# Point mutations in a minibinder against ribonuclease VapC

The target is ribonuclease VapC from Alphaproteobacteria.

Target sequence: MTRAEPLFLFDSNSCIYLINGTSLTLAARVEACDEGSIVTSAIAYAEVMIGARRQEVVEQASRLFGIIRPLPFDDAAAISYTSLPFRRGSFDRLIAAHAVSLGLTLVTNNECDFADIPGLRVENWTR

Starting binder sequence: SIEILMEMAKGSALYFIFLRLEREQTIARKRGESLAEPLREVISTVKVLASTTKNERLKKLPEESIKILEEMLKEQ

In silico complex, binder last:
């Protein structure tokens, strides 16, 4: 049964770090979280799956998305994107906008890239 | 064995750590090297996880994993 509201939204790199097993800290933090409290964006799902096909690790990526459910990027997320401080468009900015639209904490290892977004909470679970 | 760890951890984030450990075992075997250092790192992390996790249901996998990991370390 789905728990209460999600709390954290993973960016693409955080998903990749988990799949690759390169951060024990990240894996432990995820394992300690309640089921359903960590989600990601369909944008991050697309980025990860494109890379997973190229590197022939689609099974591992699919297991990740059984743990960290991708959410649809909807009109609320798009509206939030239009309100962010101007930067050249990137998937990272779309994913951050998605977190803003849902009121979730963005989990990333590139905190400085999002320091210009007021009201967005950012955490790095690799450190 | 690592295969047992991975089967236990299906549906868990620890699966990816154990999968990485399996790859390191393959490399270590080819080079005639010990797996002891990667095992110690994983054991240390999983022990902290088991001790700091508040939800009793979530403690089972870490606690069972430690038993298998420590037995593997003894074999190094």
């Amino acid at each position: 049964m789905t728990r209460a509201e999600p709390l954290f939204l993973f960016d693409s790199n955080s998903c990749i770090y988990l799949i690759n097993g390169t951060s024990l800290t990240l894996a432990a933090r995820v394992e300690a979280c309640d089921e359903g409290s960590i989600v990601t964006s369909a944008i991050a799902y697309a980025e990860v799956m494109i890379g997973a096909r190229r590197q022939e690790v689609v099974e591992q990526a699919s297991r990740l998305f059984g743990i960290i459910r991708p959410l649809p990027f909807d009109d609320a997320a798009a509206i939030s994107y239009t309100s962010l401080p101007f930067r050249r468009g990137s998937f990272d900015r779309l994913i951050a906008a998605h977190a803003v639209s849902l009121g979730l904490t963005l989990v990333t290892n590139n905190e400085c890239d999002f320091a210009d977004i007021p009201g967005l909470r950012v955490e790095n679970w690799t450190r | 064995s690592i295969e047992i760890l991975m089967e236990m951890a299906k549906g868990s984030a620890l699966y990816f750590i154990f999968l990485r450990l399996e790859r390191e075992q393959t490399i270590a075997r080819k080079r005639g090297e010990s797996l002891a250092e990667p095992l110690r790192e994983v054991i240390s992390t999983v022990k902290v996880l088991a001790s700091t996790t508040k939800n009793e249901r979530l403690k089972k996998l870490p606690e069972e994993s430690i038993k298998i990991l420590e037995e593997m370390l003894k074999e190094q």

All structures and outcomes here are computed predictions, not laboratory measurements.

## 1. L to Y at position 58

The starting design is the first reference. Its L58, in helix 4, only grazes target E31, A32 and C33. Tyrosine ranks about the same and is not kept. Y58 hydrogen-bonds to the backbone of target E35, with no evident benefit.

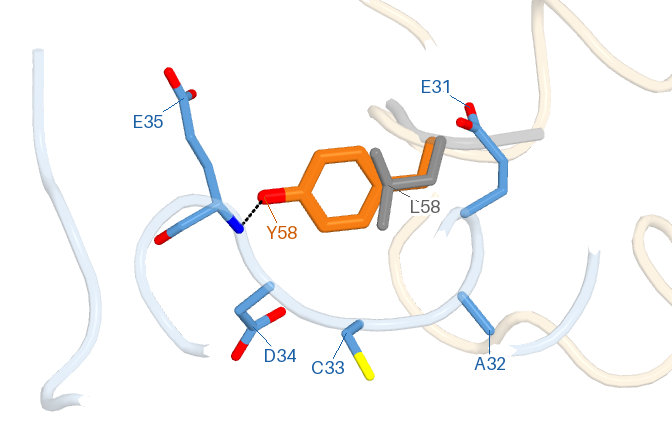
L to Y at position 58, with the old side chain gray, the new one orange and target E31 through E35 blue. Here and below, any dashes link polar atoms that lie close in one sampled model; the text follows the consensus of the predictions, so the two can differ.

## 2. F to I at position 16

Binder F16, in helix 2, rests against target L18, I19, Q60, R63 and L64. Isoleucine is strongly disfavored by the calculation. The candidate cannot be placed reliably on the target, perhaps because a short, branched side chain cannot cover this largely hydrophobic patch.

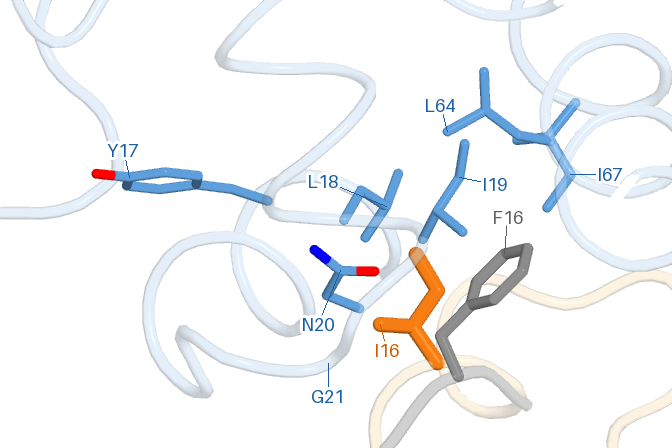
F to I at position 16, overlaid on the reference pose near target L18, I19 and L64.

## 3. F to L at position 16

Leucine replaces the same ring between target L18, I19 and L64. This candidate ranks far worse. No dependable binding mode emerges, suggesting that hydrophobicity is insufficient without the ring's size and flat shape.

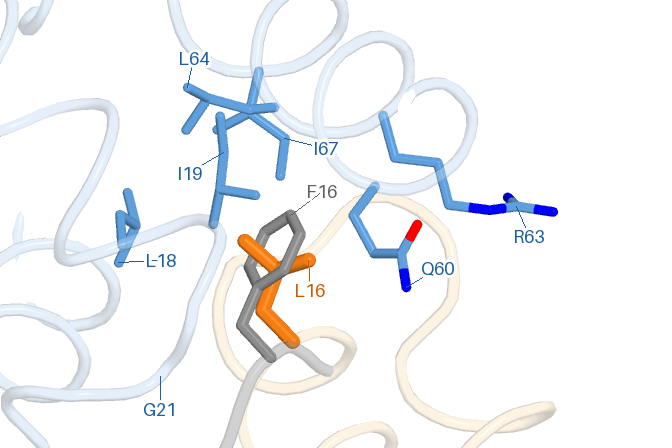
F to L at position 16, with target L18, I19, R63 and L64.

## 4. R to L at position 57

Binder R57, in helix 4, has no lasting contact with the target. The mutation is predicted to impair binding. L57 also stays clear, while binder A13 trades target A27 for E31 and binder I17 leaves target G21. The effect may be indirect, as no contact at position 57 explains it.

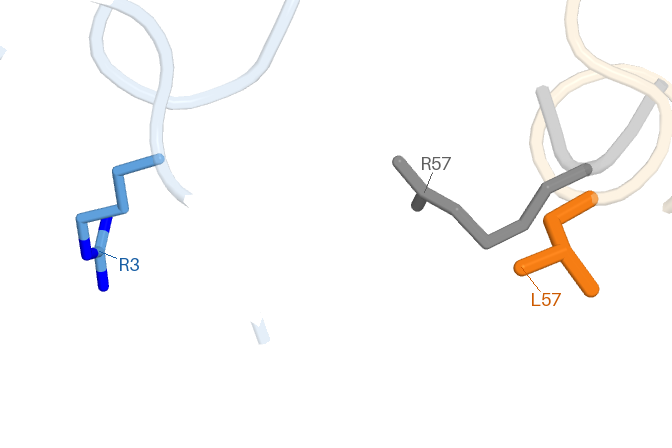
R to L at position 57, with target R3.

## 5. R to N at position 23

Binder R23 lies in helix 2 without a consistent target partner. Asparagine leaves the ranking essentially unchanged, and the reference stands. N23 finds no partner either, which probably explains the tolerance.

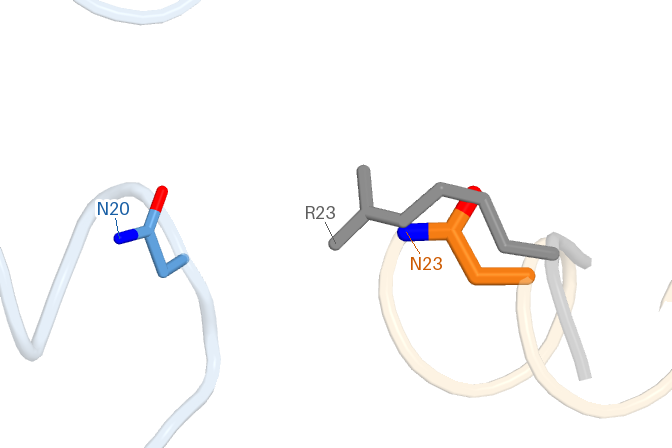
R to N at position 23, with target N20.

## 6. R to M at position 20

From helix 2, binder R20 donates a hydrogen bond to the backbone of target N20. The calculation strongly disfavors methionine. M20 lies against target G21 and L24 instead, and binder A13, F16 and I17 lose some packing. A slender, flexible side chain may bury too little surface to offset these losses.

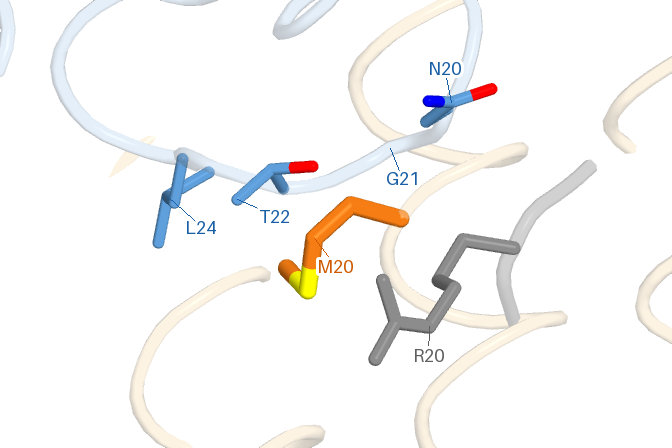
R to M at position 20, with target N20, G21 and L24.

## 7. F to A at position 16

This mutation removes the binder ring that meets target L18, I19, Q60, R63 and L64. It is predicted to impair binding severely. The model finds no convincing placement, plausibly because a methyl group leaves the patch unfilled.

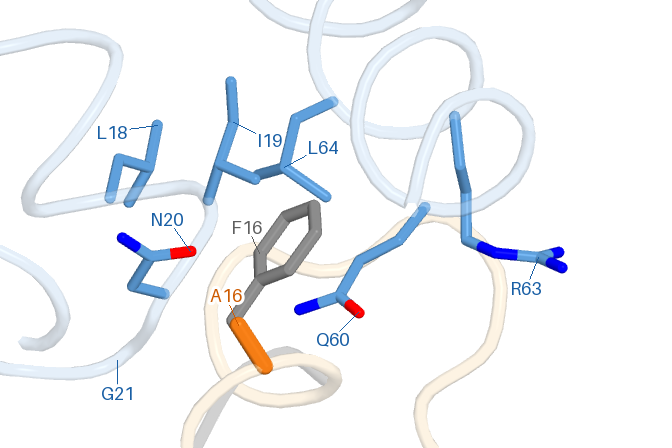
F to A at position 16, with target L18, I19, R63 and L64.

## 8. L to Y at position 49

Binder L49, in helix 3, sits against the target helix at A28, E31 and A32. With tyrosine, the candidate ranks far worse. Y49 retains only target A28, so the longer, rigid side chain probably fits this surface poorly.

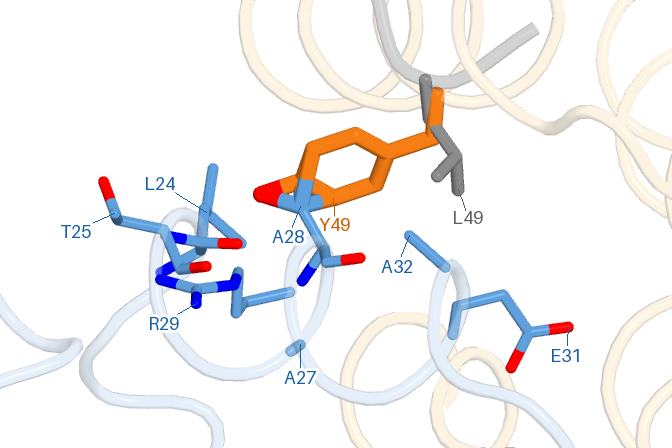
L to Y at position 49, with target A28, E31 and A32.

## 9. L to R at position 19

Binder L19, in helix 2, leans on target Q60. Arginine is favored by the calculation, and this candidate becomes the reference. R19 touches the same residue, so the contacts do not explain the gain. A long side chain with a polar tip may better suit the glutamine's surroundings.

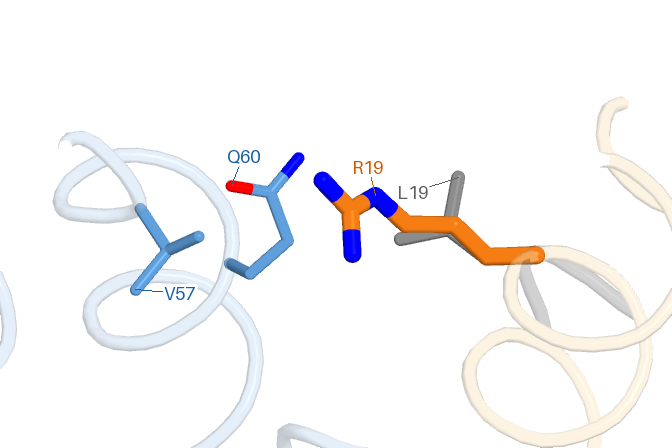
L to R at position 19, with target V57 and Q60.

## 10. A to R at position 13

Binder A13, in helix 2, nestles against target A27, V30 and E31, and its backbone hydrogen-bonds to that glutamate. Arginine ranks worse. R13 bonds to the backbones of target V30 and C33 and reaches I67, but binder S12 loses its bond to target E31, and binder F16 loses target I19 and Q60. The added bulk probably displaces its neighbors.

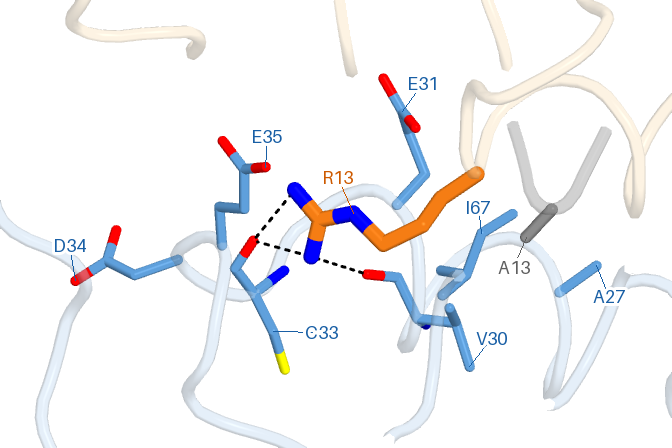
A to R at position 13, with target V30, E31, C33 and I67.

## 11. R to W at position 20

In the current reference, binder R20 hydrogen-bonds to the backbone of target G21. Tryptophan is predicted to improve binding and joins R19 in the reference. W20 covers target G21, S23 and L24, and binder R19 gains a bond to the backbone of target I19. Target E31 exchanges its bonds with binder S12 and A13 for one with the binder's L14 backbone. The broad indole likely covers this loop and the adjoining leucine more fully than methionine can.

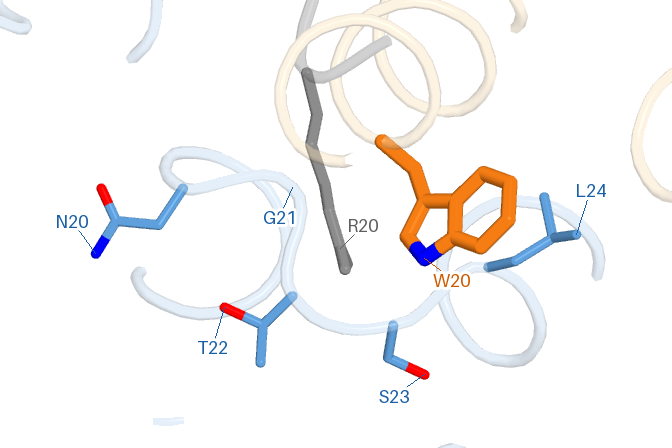
R to W at position 20, with target G21, S23 and L24.

## 12. I to S at position 17

Binder I17, in helix 2, contacts target L24, A27 and A28. Serine is heavily disfavored by the calculation. S17 hydrogen-bonds to target E31 but gives up the nonpolar contacts, which apparently matter more.

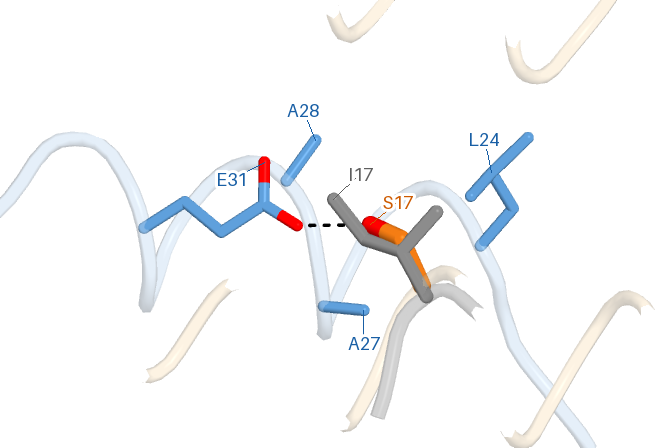
I to S at position 17, with target L24, A27, A28 and E31.

## 13. R to H at position 19

Binder R19 now bonds to the backbone of target I19 and lies along target N20. The histidine candidate ranks far worse. Its placement on the target is uncertain; the shorter, mostly neutral ring may lack the reach to replace arginine.

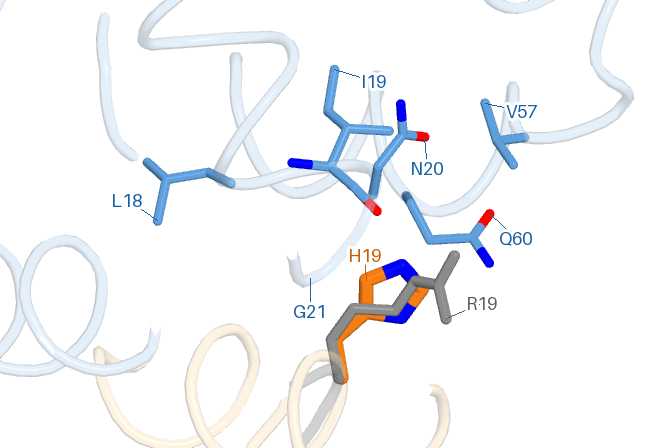
R to H at position 19, overlaid on the reference pose near target I19, N20 and Q60.

## 14. R to M at position 19

Methionine replaces the binder arginine that engages target I19 and N20. The calculation disfavors this mutation. M19 rests on target Q60, like the starting leucine. Its side chain cannot donate a hydrogen bond, which likely contributes to the loss.

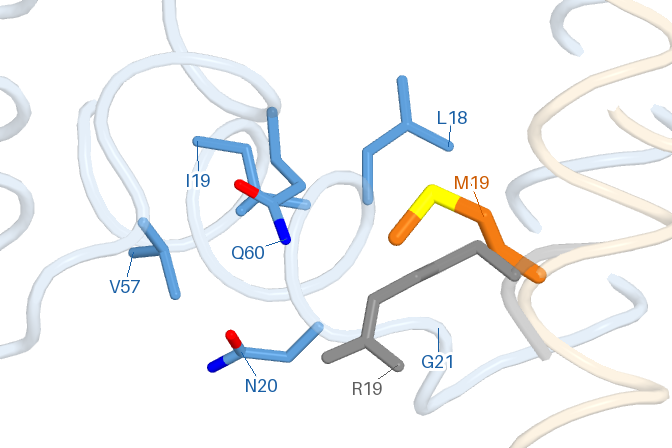
R to M at position 19, with target I19, N20 and Q60.

## 15. A to S at position 13

Binder A13 touches target V30 and E31 in the reference. Serine ranks about level with it, so alanine stays. S13 hydrogen-bonds to target E31 and is presumably small enough to avoid the crowding inferred for arginine.

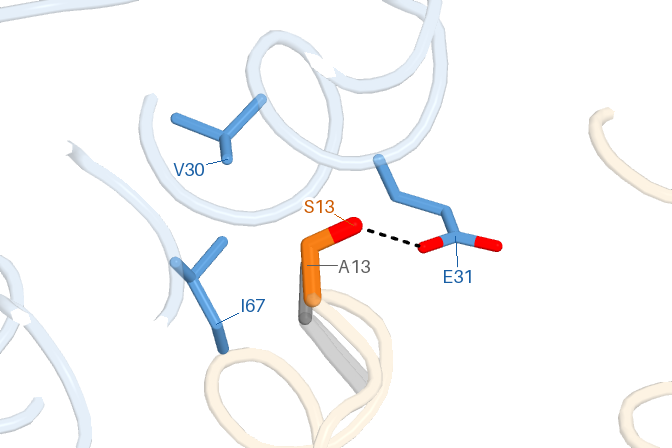
A to S at position 13, with target V30, E31 and I67.

## 16. T to W at position 45

Binder T45, in helix 3, lightly brushes target L24 and A28. Tryptophan is predicted to impair binding substantially. W45 packs more fully against both, so the contacts alone do not explain the result. The ring may be too bulky for the space between the helices.

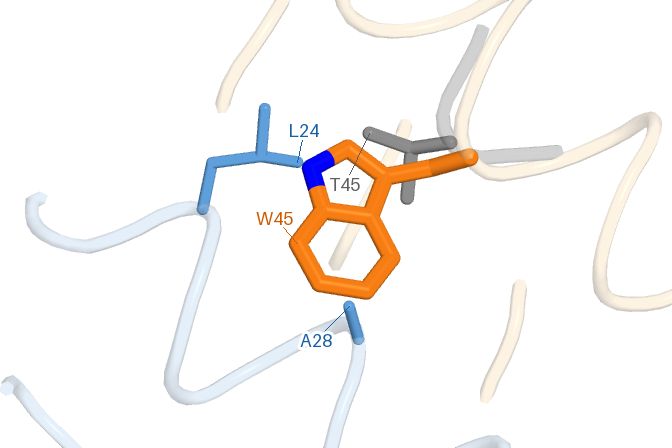
T to W at position 45, with target L24 and A28.

## 17. P to Y at position 62

Binder P62, in helix 4, makes no persistent target contact. The tyrosine candidate ranks better and becomes the reference. Y62 lies against target E31 and hydrogen-bonds to it, binder A13 regains its backbone bond to that glutamate, and binder V42 meets target L24. Removing a proline may also steady the helix.

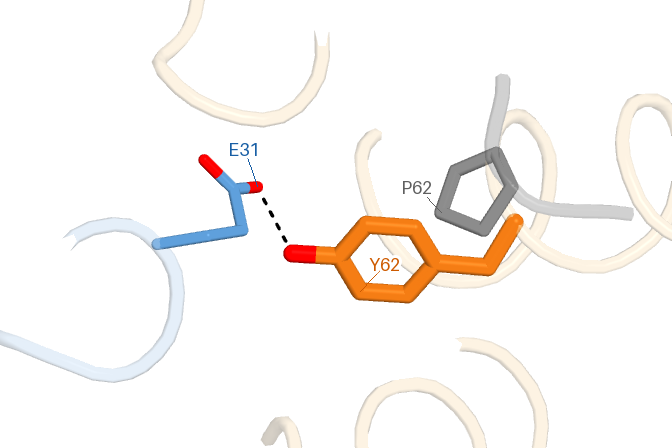
P to Y at position 62, with target E31.

## Final design

The best design is candidate 17, which combines L to R at position 19, R to W at position 20 and P to Y at position 62. It ranks far better than the start, and its interface is predicted with confidence.

Final binder sequence: SIEILMEMAKGSALYFIFRWLEREQTIARKRGESLAEPLREVISTVKVLASTTKNERLKKLYEESIKILEEMLKEQ

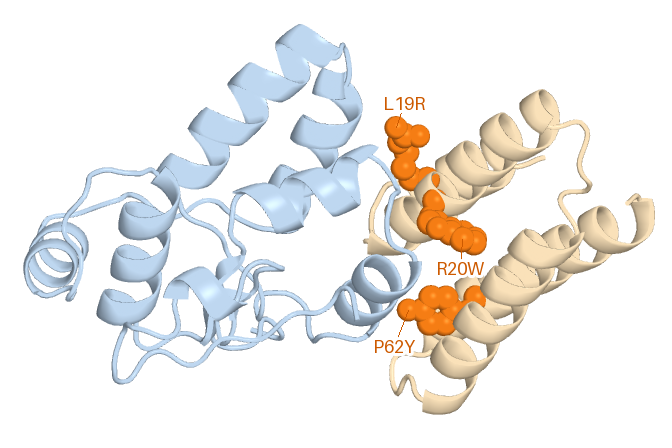
The final complex, with the target pale blue, the binder pale orange and the side chains that differ from the start as orange spheres.

## What the predictions favor

Binder helix 2 carries most of the modelled interface. The predictions favor an aromatic F16 against target L18, I19 and L64, a hydrophobic I17 against target L24, A27 and A28, and a small alanine or serine at position 13. They also favor a long hydrogen-bond donor, arginine, at position 19 and a broad tryptophan at position 20 over the target loop. From the other binder helices, an aliphatic L49 and a hydrogen-bonding Y62 converge on target E31.

The predictions disfavor smaller aliphatic residues at binder position 16, serine at 17, histidine or methionine at 19, methionine at 20 and leucine at 57. They also weigh against the bulky replacements tried at 13, 45 and 49. An added hydrogen bond alone does not ensure a better ranking, particularly when it costs existing hydrophobic packing.